User: A protein surface made of strands and loops mixes backbone groups that need hydrogen bonds with greasy side chains that need shelter from water. How can a binder satisfy both? My target is a DUF2479 domain-containing protein from Tannerella.

Target sequence: MSKQYLQKRSDAKFRISITDSAGRPVDPSKCDLRFDFYTSRSRRIKIERKANEPFPPGMSIDGQQVVVALDAPAFTEGTLYVRFRTRVHDTAFPDGYYDISSGEIDTNIEVVD

Starting minibinder, 69 residues: KEKEEEKEIEKDGIKIKVKIIDDEDKDERMEFYSYLIENGLYLIVIIVYLYGKPLYTITIEFLNKNKIQ

Folding the sequences together gives this model.
């Protein structure tokens, strides 16, 4: 498996697409999108947006996709990880939602000097 | 225990390397699966299941400056 590389303090961009269970594109403005990007020794860079709220700086919509732009992030050298968080509707919980978090996902991107 | 599988598949002339991580400690109501797709496209795919039924597929593409800019 070939690694991808990100130079330290270089801008990083990601394009995000969401499809539903029928394979149809989902309007990202209707989704909770919460991402943590980090290396083992860096602070986590959190990019989050709740459904139907304005997109924060560094997150923008491009058609049916979202672009996340990390402006010269201060990652240390090492493997870049991502964690995805969302909430899903679930009437078993008092507020009608179940908050979920993925495990730590190895992006196979190496932050280098 | 954490399960890891790595598979290589081909779709539309693109070879895709898939690494499947299934965390045994996850809540059985919610599951996340992630894998990497390689061969000109660098994609992280996260499949979210709710009660054994797929809910969303999130695809994250790293826009490498050398390939996009």
């Amino acid at each position: 498996m070939s690694k991808q590389y990100l130079q330290k303090r270089s801008d990083a961009k990601f394009r995000i697409s969401i499809t539903d269970s029928a394979g149809r594109p989902v309007d990202p403005s209707k989704c909770d999108l919460r991402f943590d990007f980090y290396t083992s020794r860096s602070r986590r860079i959190k990019i989050e947006r709740k459904a139907n709220e304005p997109f924060p700086p560094g997150m923008s919509i491009d058609g049916q996709q979202v672009v996340v732009a990390l402006d010269a992030p201060a990652f240390t050298e090492g493997t870049l990880y991502v964690r995805f968080r969302t909430r899903v509707h679930d009437t078993a919980f008092p507020d009608g939602y179940y908050d979920i978090s993925s495990g730590e996902i190895d992006t196979n991107i190496e932050v280098v000097d | 225990k954490e399960k890891e599988e790595e598979k290589e598949i081909e779709k539309d002339g693109i070879k895709i390397k898939v690494k499947i991580i299934d965390d045994e400690d996850k809540d059985e109501r919610m599951e996340f699966y992630s894998y990497l797709i390689e061969n000109g496209l660098y994609l992280i795919v996260i499949i979210v299941y709710l009660y054994g039924k797929p809910l969303y597929t999130i695809t994250i593409e790293f826009l490498n400056k050398n390939k996009i800019q």

Reply: The structures and binding effects here are all predictions, so experiments might disagree. Initially, the binder's fifth strand and adjoining loop pair with the target backbone from Lys13 to Ser21, while its third and fourth strands cover target residues including Ile100 and Ile105. Each variant is compared with the parent sequence, meaning the best design so far.

User: Is F32I something I'd regret ordering?

Reply: No, predicted binding improves greatly, and F32I is kept. In the binder's third strand, Phe32 lies against target Phe84, Ile100, Ser101 and Ser102, whereas Ile32 meets Ile105. The binder shifts, losing some contacts with target Phe93 and Tyr98, but its Lys17 gains a salt bridge to target Asp106 and its Lys19 a hydrogen bond to the Glu104 backbone. The smaller side chain may allow a better seating.

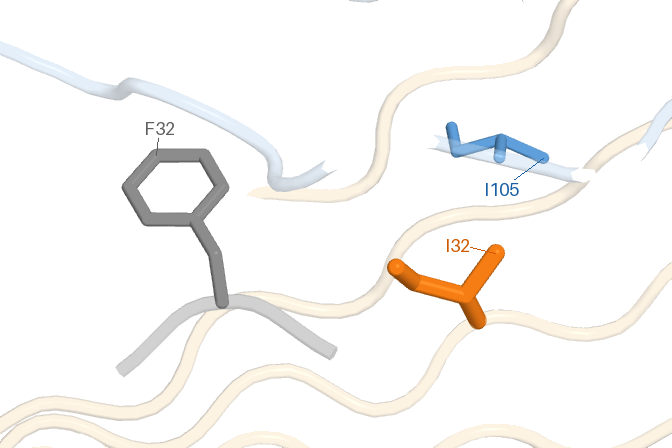
F32I beside target Ile105, with the old binder overlaid on the new pose, the old side chain gray, the new orange and the target blue. Each close-up shows one of several predicted models, with close polar atoms joined by dashes; the text counts only contacts that most of the models share.

User: Does L36T/Y42L/T57V/T59K leave binding unchanged?

Reply: No, predicted binding goes up, and all four join the parent sequence. Fourth-strand Tyr42 has no stable contact in the shifted pose, while Leu42 reaches target Gln4, Thr107, Asn108 and Ile109. Binder Thr36 leaves target Asn108 for Gln4 and a hydrogen bond to the Ser2 backbone. Binder positions 57 and 59 each lose a hydrogen bond but retain their strand pairing. Leucine's nonpolar packing may help, though its share cannot be separated.

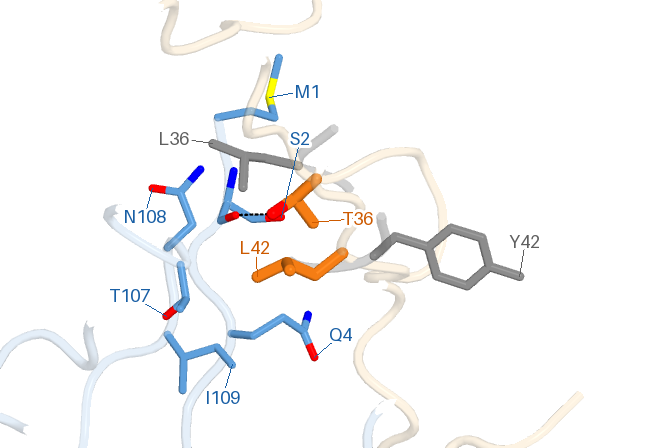
Y42L and L36T with target Met1, Ser2, Gln4, Thr107, Asn108 and Ile109.

User: How does Y35F/L63F fare against the parent sequence?

Reply: About equally in the prediction, so neither is kept. Binder position 35 hardly engages the target with either ring. In the binder's loop, Phe63 loses leucine's packing against target Lys13 but preserves the backbone bond there and the Arg15 contact.

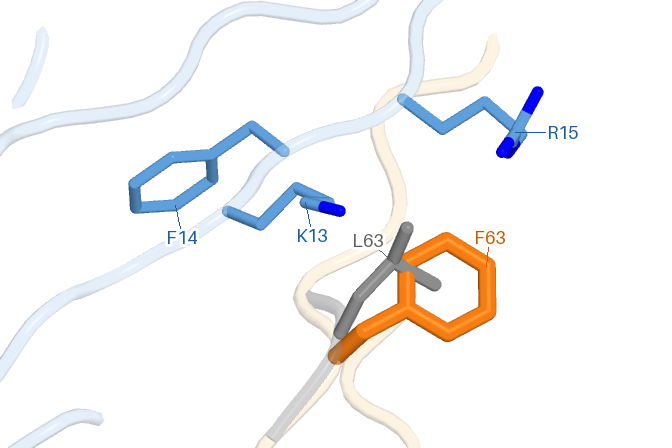
L63F with target Lys13, Phe14 and Arg15.

User: In which direction does S34V/L41I push binding?

Reply: Upward, as modelled, and both carry forward. Third-strand Ser34 hydrogen-bonds to the target's Asp106 backbone, while Val34 only grazes Met1 and Ile105 through Asn108. Binder position 41 has no lasting contact either way. These contacts don't explain the gain, though beta-branched valine and isoleucine may stabilize the strands.

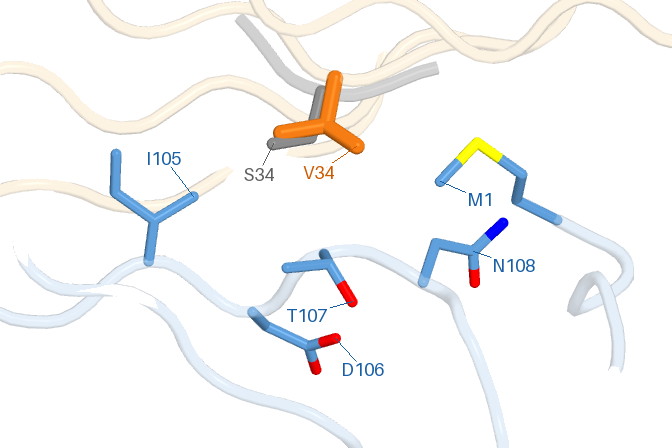
S34V with target Met1 and Ile105 through Asn108.

User: How does M30L/Y35F alter recognition of the target?

Reply: Predicted recognition is essentially unchanged, and the parent sequence stays. Binder Met30 rests on target Ser101 and Ser102, which Leu30 only brushes. Binder Ile32 picks up Ser102, perhaps compensating, and position 35 remains peripheral.

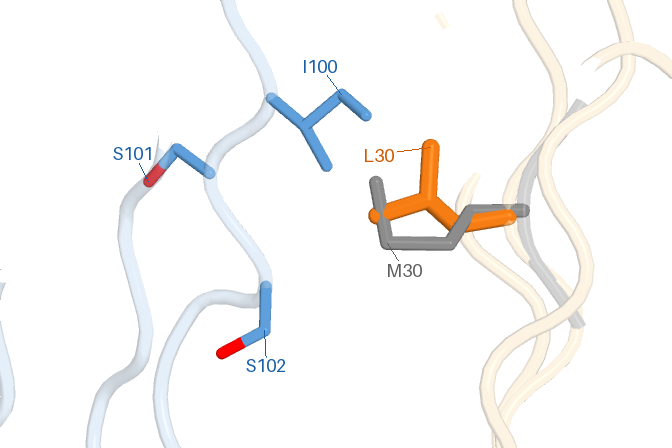
M30L with target Ile100, Ser101 and Ser102.

User: Does the K15P variant lose affinity?

Reply: Yes, predicted affinity falls, so Lys15 stays. This second-strand lysine touches target Met1. Proline does not, and binder Lys17 loses Met1 too, although contacts with target Asn108 appear. Proline lacks a backbone NH and may distort the strand.

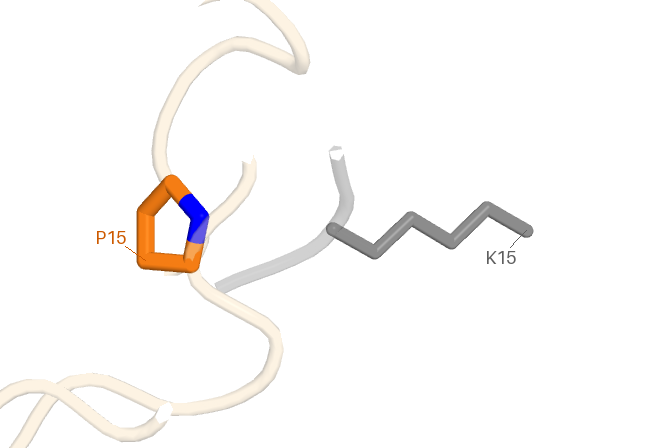
K15P, with the old binder overlaid on the new pose and no target residue near enough to draw.

User: Would I regret ordering I44H/I46Q?

Reply: Probably; predicted binding gets much worse, and both are dropped. In the binder's fourth strand, Ile44 covers target Ile105 and Thr107, while Ile46 lightly touches Phe84, Ser102 and Ile105. Neither replacement holds a contact, and the binder moves. Polar groups plausibly suit this largely greasy patch poorly.

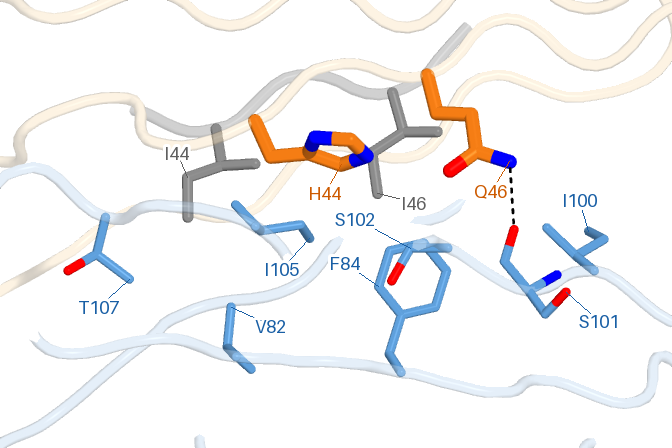
I44H/I46Q with target residues including Phe84, Ser102, Ile105 and Thr107.

User: Does E38K/E61Q leave binding unchanged?

Reply: Yes, computed binding is about the same, and neither is adopted. Binder loop position 38 has no persistent contact with either charge. Fifth-strand position 61 pairs with target Arg15 through its backbone, which glutamine does equally well.

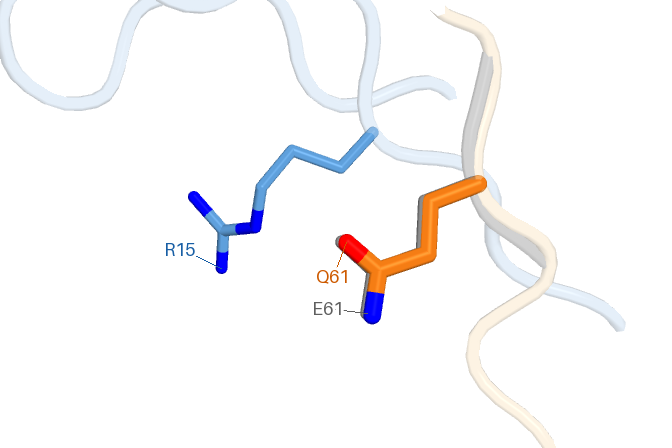
E61Q with target Arg15.

User: Briefly, how does I32F/T36L/L50W/F62Y fare?

Reply: Far worse in the prediction, so it is set aside. Binder Phe32 loses target Ile105, Leu36 loses a faint touch on Gln4, and the lysine bonds to target Asp106 and Glu104 vanish. Binder Trp50 and Tyr62 retain their predecessors' partners, with Tyr62 adding target Gln4. Undoing F32I is a reasonable suspect, but four mutations change together.

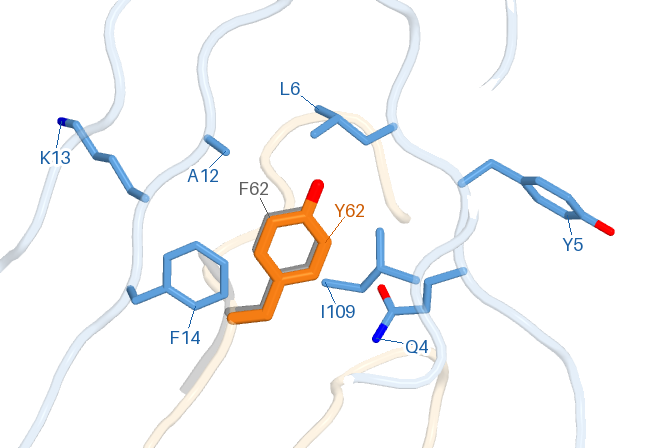
F62Y with target residues including Gln4, Ala12, Phe14 and Ile109.

User: Which way does I46T/E61Q push binding?

Reply: Sharply downward, as modelled; the parent sequence stands. Binder Thr46 still grazes target Phe84 and Ile105, and Gln61 still pairs with target Arg15. However, the pose changes, breaking binder Glu28's hydrogen bond to target Tyr98. Since E61Q is tolerated alongside E38K, threonine is the likelier cause.

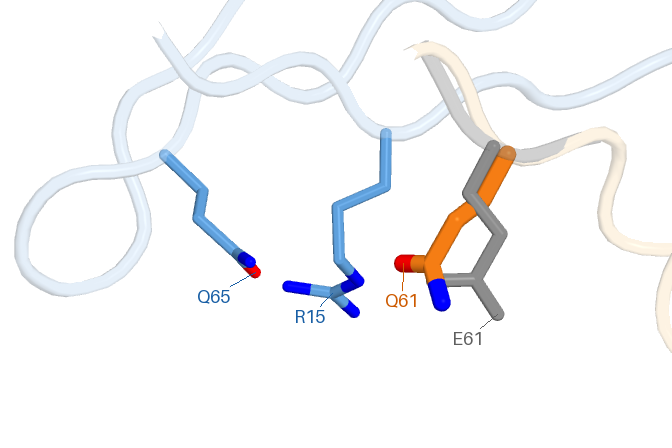
E61Q with target Arg15 and Gln65.

User: How does I32K/L42T/Y56F/E61G alter recognition?

Reply: Predicted recognition worsens greatly, and none is kept. Binder Lys32 trades packing against target Ile105 for a hydrogen bond to the Ser102 backbone, and Thr42 only skims target Gln4, Thr107 and Ile109. Binder Phe56 stays packed but lacks the hydroxyl that bonds to target Asp90. Gly61 keeps its pairing, yet may loosen the binder's strand. Any of these could contribute.

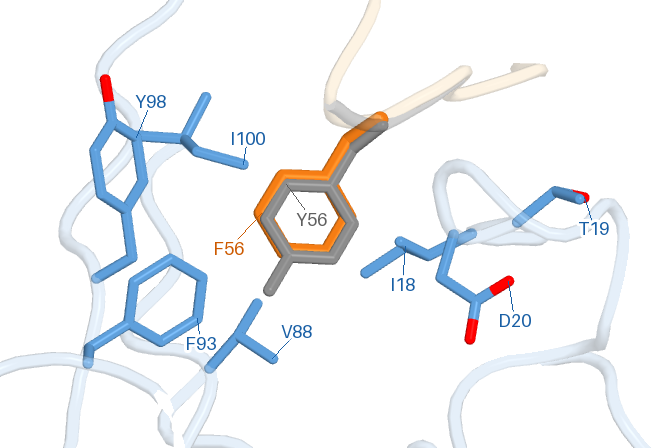
Y56F with target residues including Asp20, Val88, Phe93, Tyr98 and Ile100.

User: Does E61Q alone lose affinity?

Reply: No, predicted affinity is preserved, though without a gain Glu61 stays. The backbone bond to target Arg15 persists, suggesting that the negative charge matters little.

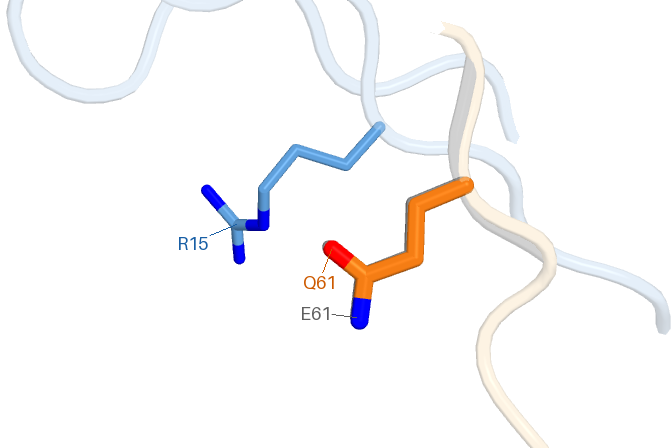
E61Q beside target Arg15.

User: Is I46T alone an order I'd regret?

Reply: Probably; binding is expected to get much worse, so Ile46 stays. Its light contacts with target Phe84, Ser102 and Ile105 disappear, the binder shifts, and its Glu28 again lets go of target Tyr98. Threonine alone can thus account for the I46T/E61Q result. It is beta-branched like isoleucine, so smaller size or polarity is the likely problem.

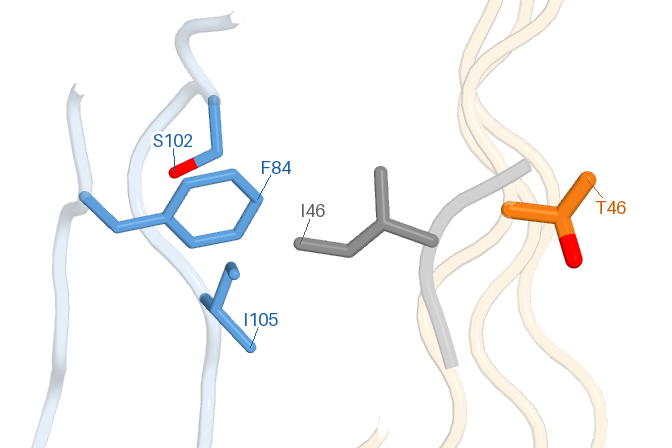
I46T with target Phe84, Ser102 and Ile105.

User: Does V34L/Y56R/V57F/I60Y leave binding unchanged?

Reply: No, predicted binding drops steeply, and the variant is discarded. It cannot be placed reliably on the target, so its contacts are unknown. In the parent sequence, Tyr56 nestles among target Asp20, Val26, Val88, Tyr98 and Ile100, and Ile60 meets target Phe14 and Ile16. Added charge and bulk might disrupt those fits.

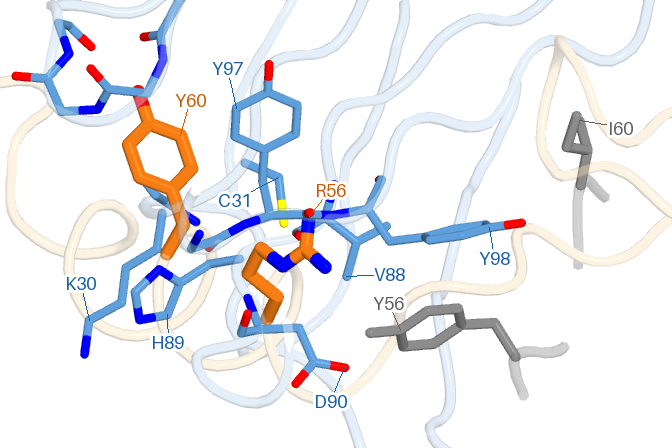
Y56R and I60Y overlaid on the parent sequence's pose, with target residues including Val88, His89, Asp90 and Tyr98.

User: How does V34Y/Y56L/L63W/I68Q compare with the parent sequence?

Reply: It is predicted to fare far worse and is not retained. Binder Leu56 keeps only target Asp20 and Ile100, losing tyrosine's wider packing and its Asp90 bond. Binder Tyr34 settles against target Ile105 and Asp106, possibly displacing binder Ile32, which loses Ile105. In the binder's tail, Trp63 keeps its backbone bond and position 68 stays unengaged. Positions 34 and 56 are plausible causes, but neither is isolated.

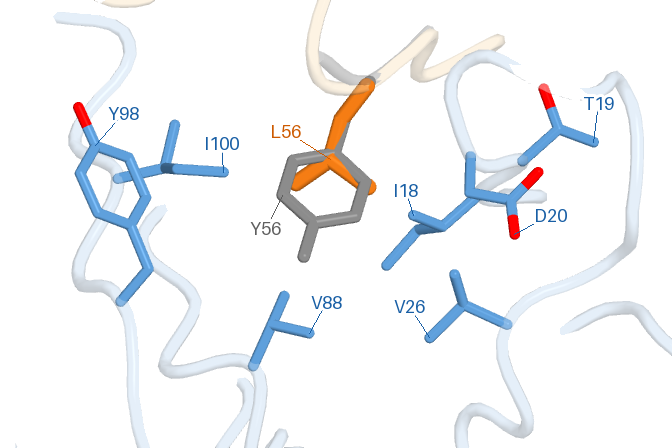
Y56L with target residues including Asp20, Val26, Val88, Tyr98 and Ile100.

User: In which direction does I46Y push binding?

Reply: Far downward in the prediction, so isoleucine remains. Binder Tyr46 presses more closely on target Phe84 and Ser102, but the lysine bonds to target Asp106 and Glu104 are lost. The ring may be too bulky, gaining local contact at the expense of the wider fit.

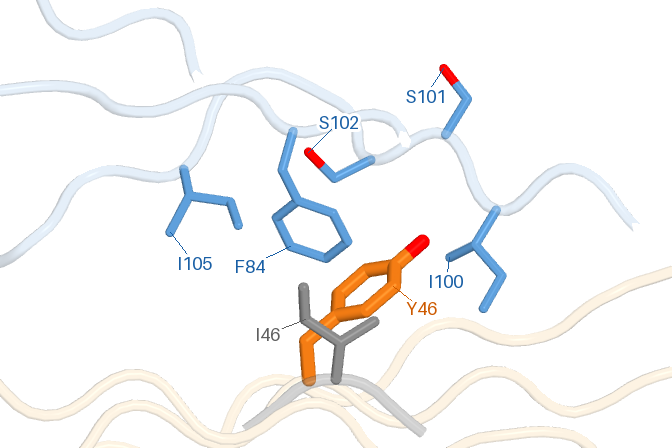
I46Y with target Phe84, Ile100, Ser101, Ser102 and Ile105.

User: Which design comes out best, and what does this target want?

Reply: The best carries F32I/S34V/L36T/L41I/Y42L/T57V/T59K. It is predicted to bind far better than the start, with a confidently modelled interface.

Final sequence: KEKEEEKEIEKDGIKIKVKIIDDEDKDERMEIYVYTIENGILLIVIIVYLYGKPLYVIKIEFLNKNKIQ

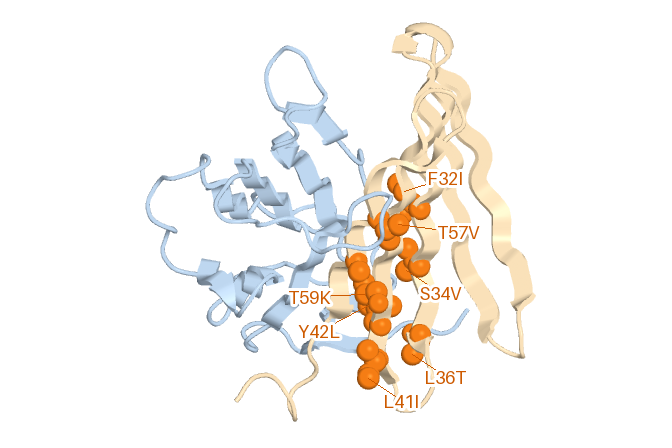
The final complex, with the target pale blue, the binder pale orange and side chains that differ from the start as orange spheres.

The predictions favor a binder whose backbone at positions 55, 57, 59, 61 and 63 pairs with the target from Ser21 back to Lys13, with some side-chain freedom from 57 to 63 at those positions. Between them, binder Tyr56, Ile58, Ile60 and Phe62 supply hydrophobic packing, and Tyr56 also bonds to target Asp90.

On the neighbouring strands, they favor medium aliphatic side chains: binder Ile32, Ile44 and Ile46 around target Ile105, and binder Leu42 against target Ile109. Binder Lys17, Lys19 and Glu28 add polar links to target Asp106, Glu104 and Tyr98, respectively.

They argue against phenylalanine at binder position 32, proline at 15, and threonine or tyrosine at 46, a sensitive position despite its light contacts. Less certainly, because those mutations come in groups, they discourage replacing Tyr56 or putting polar side chains at 32, 42 and 44.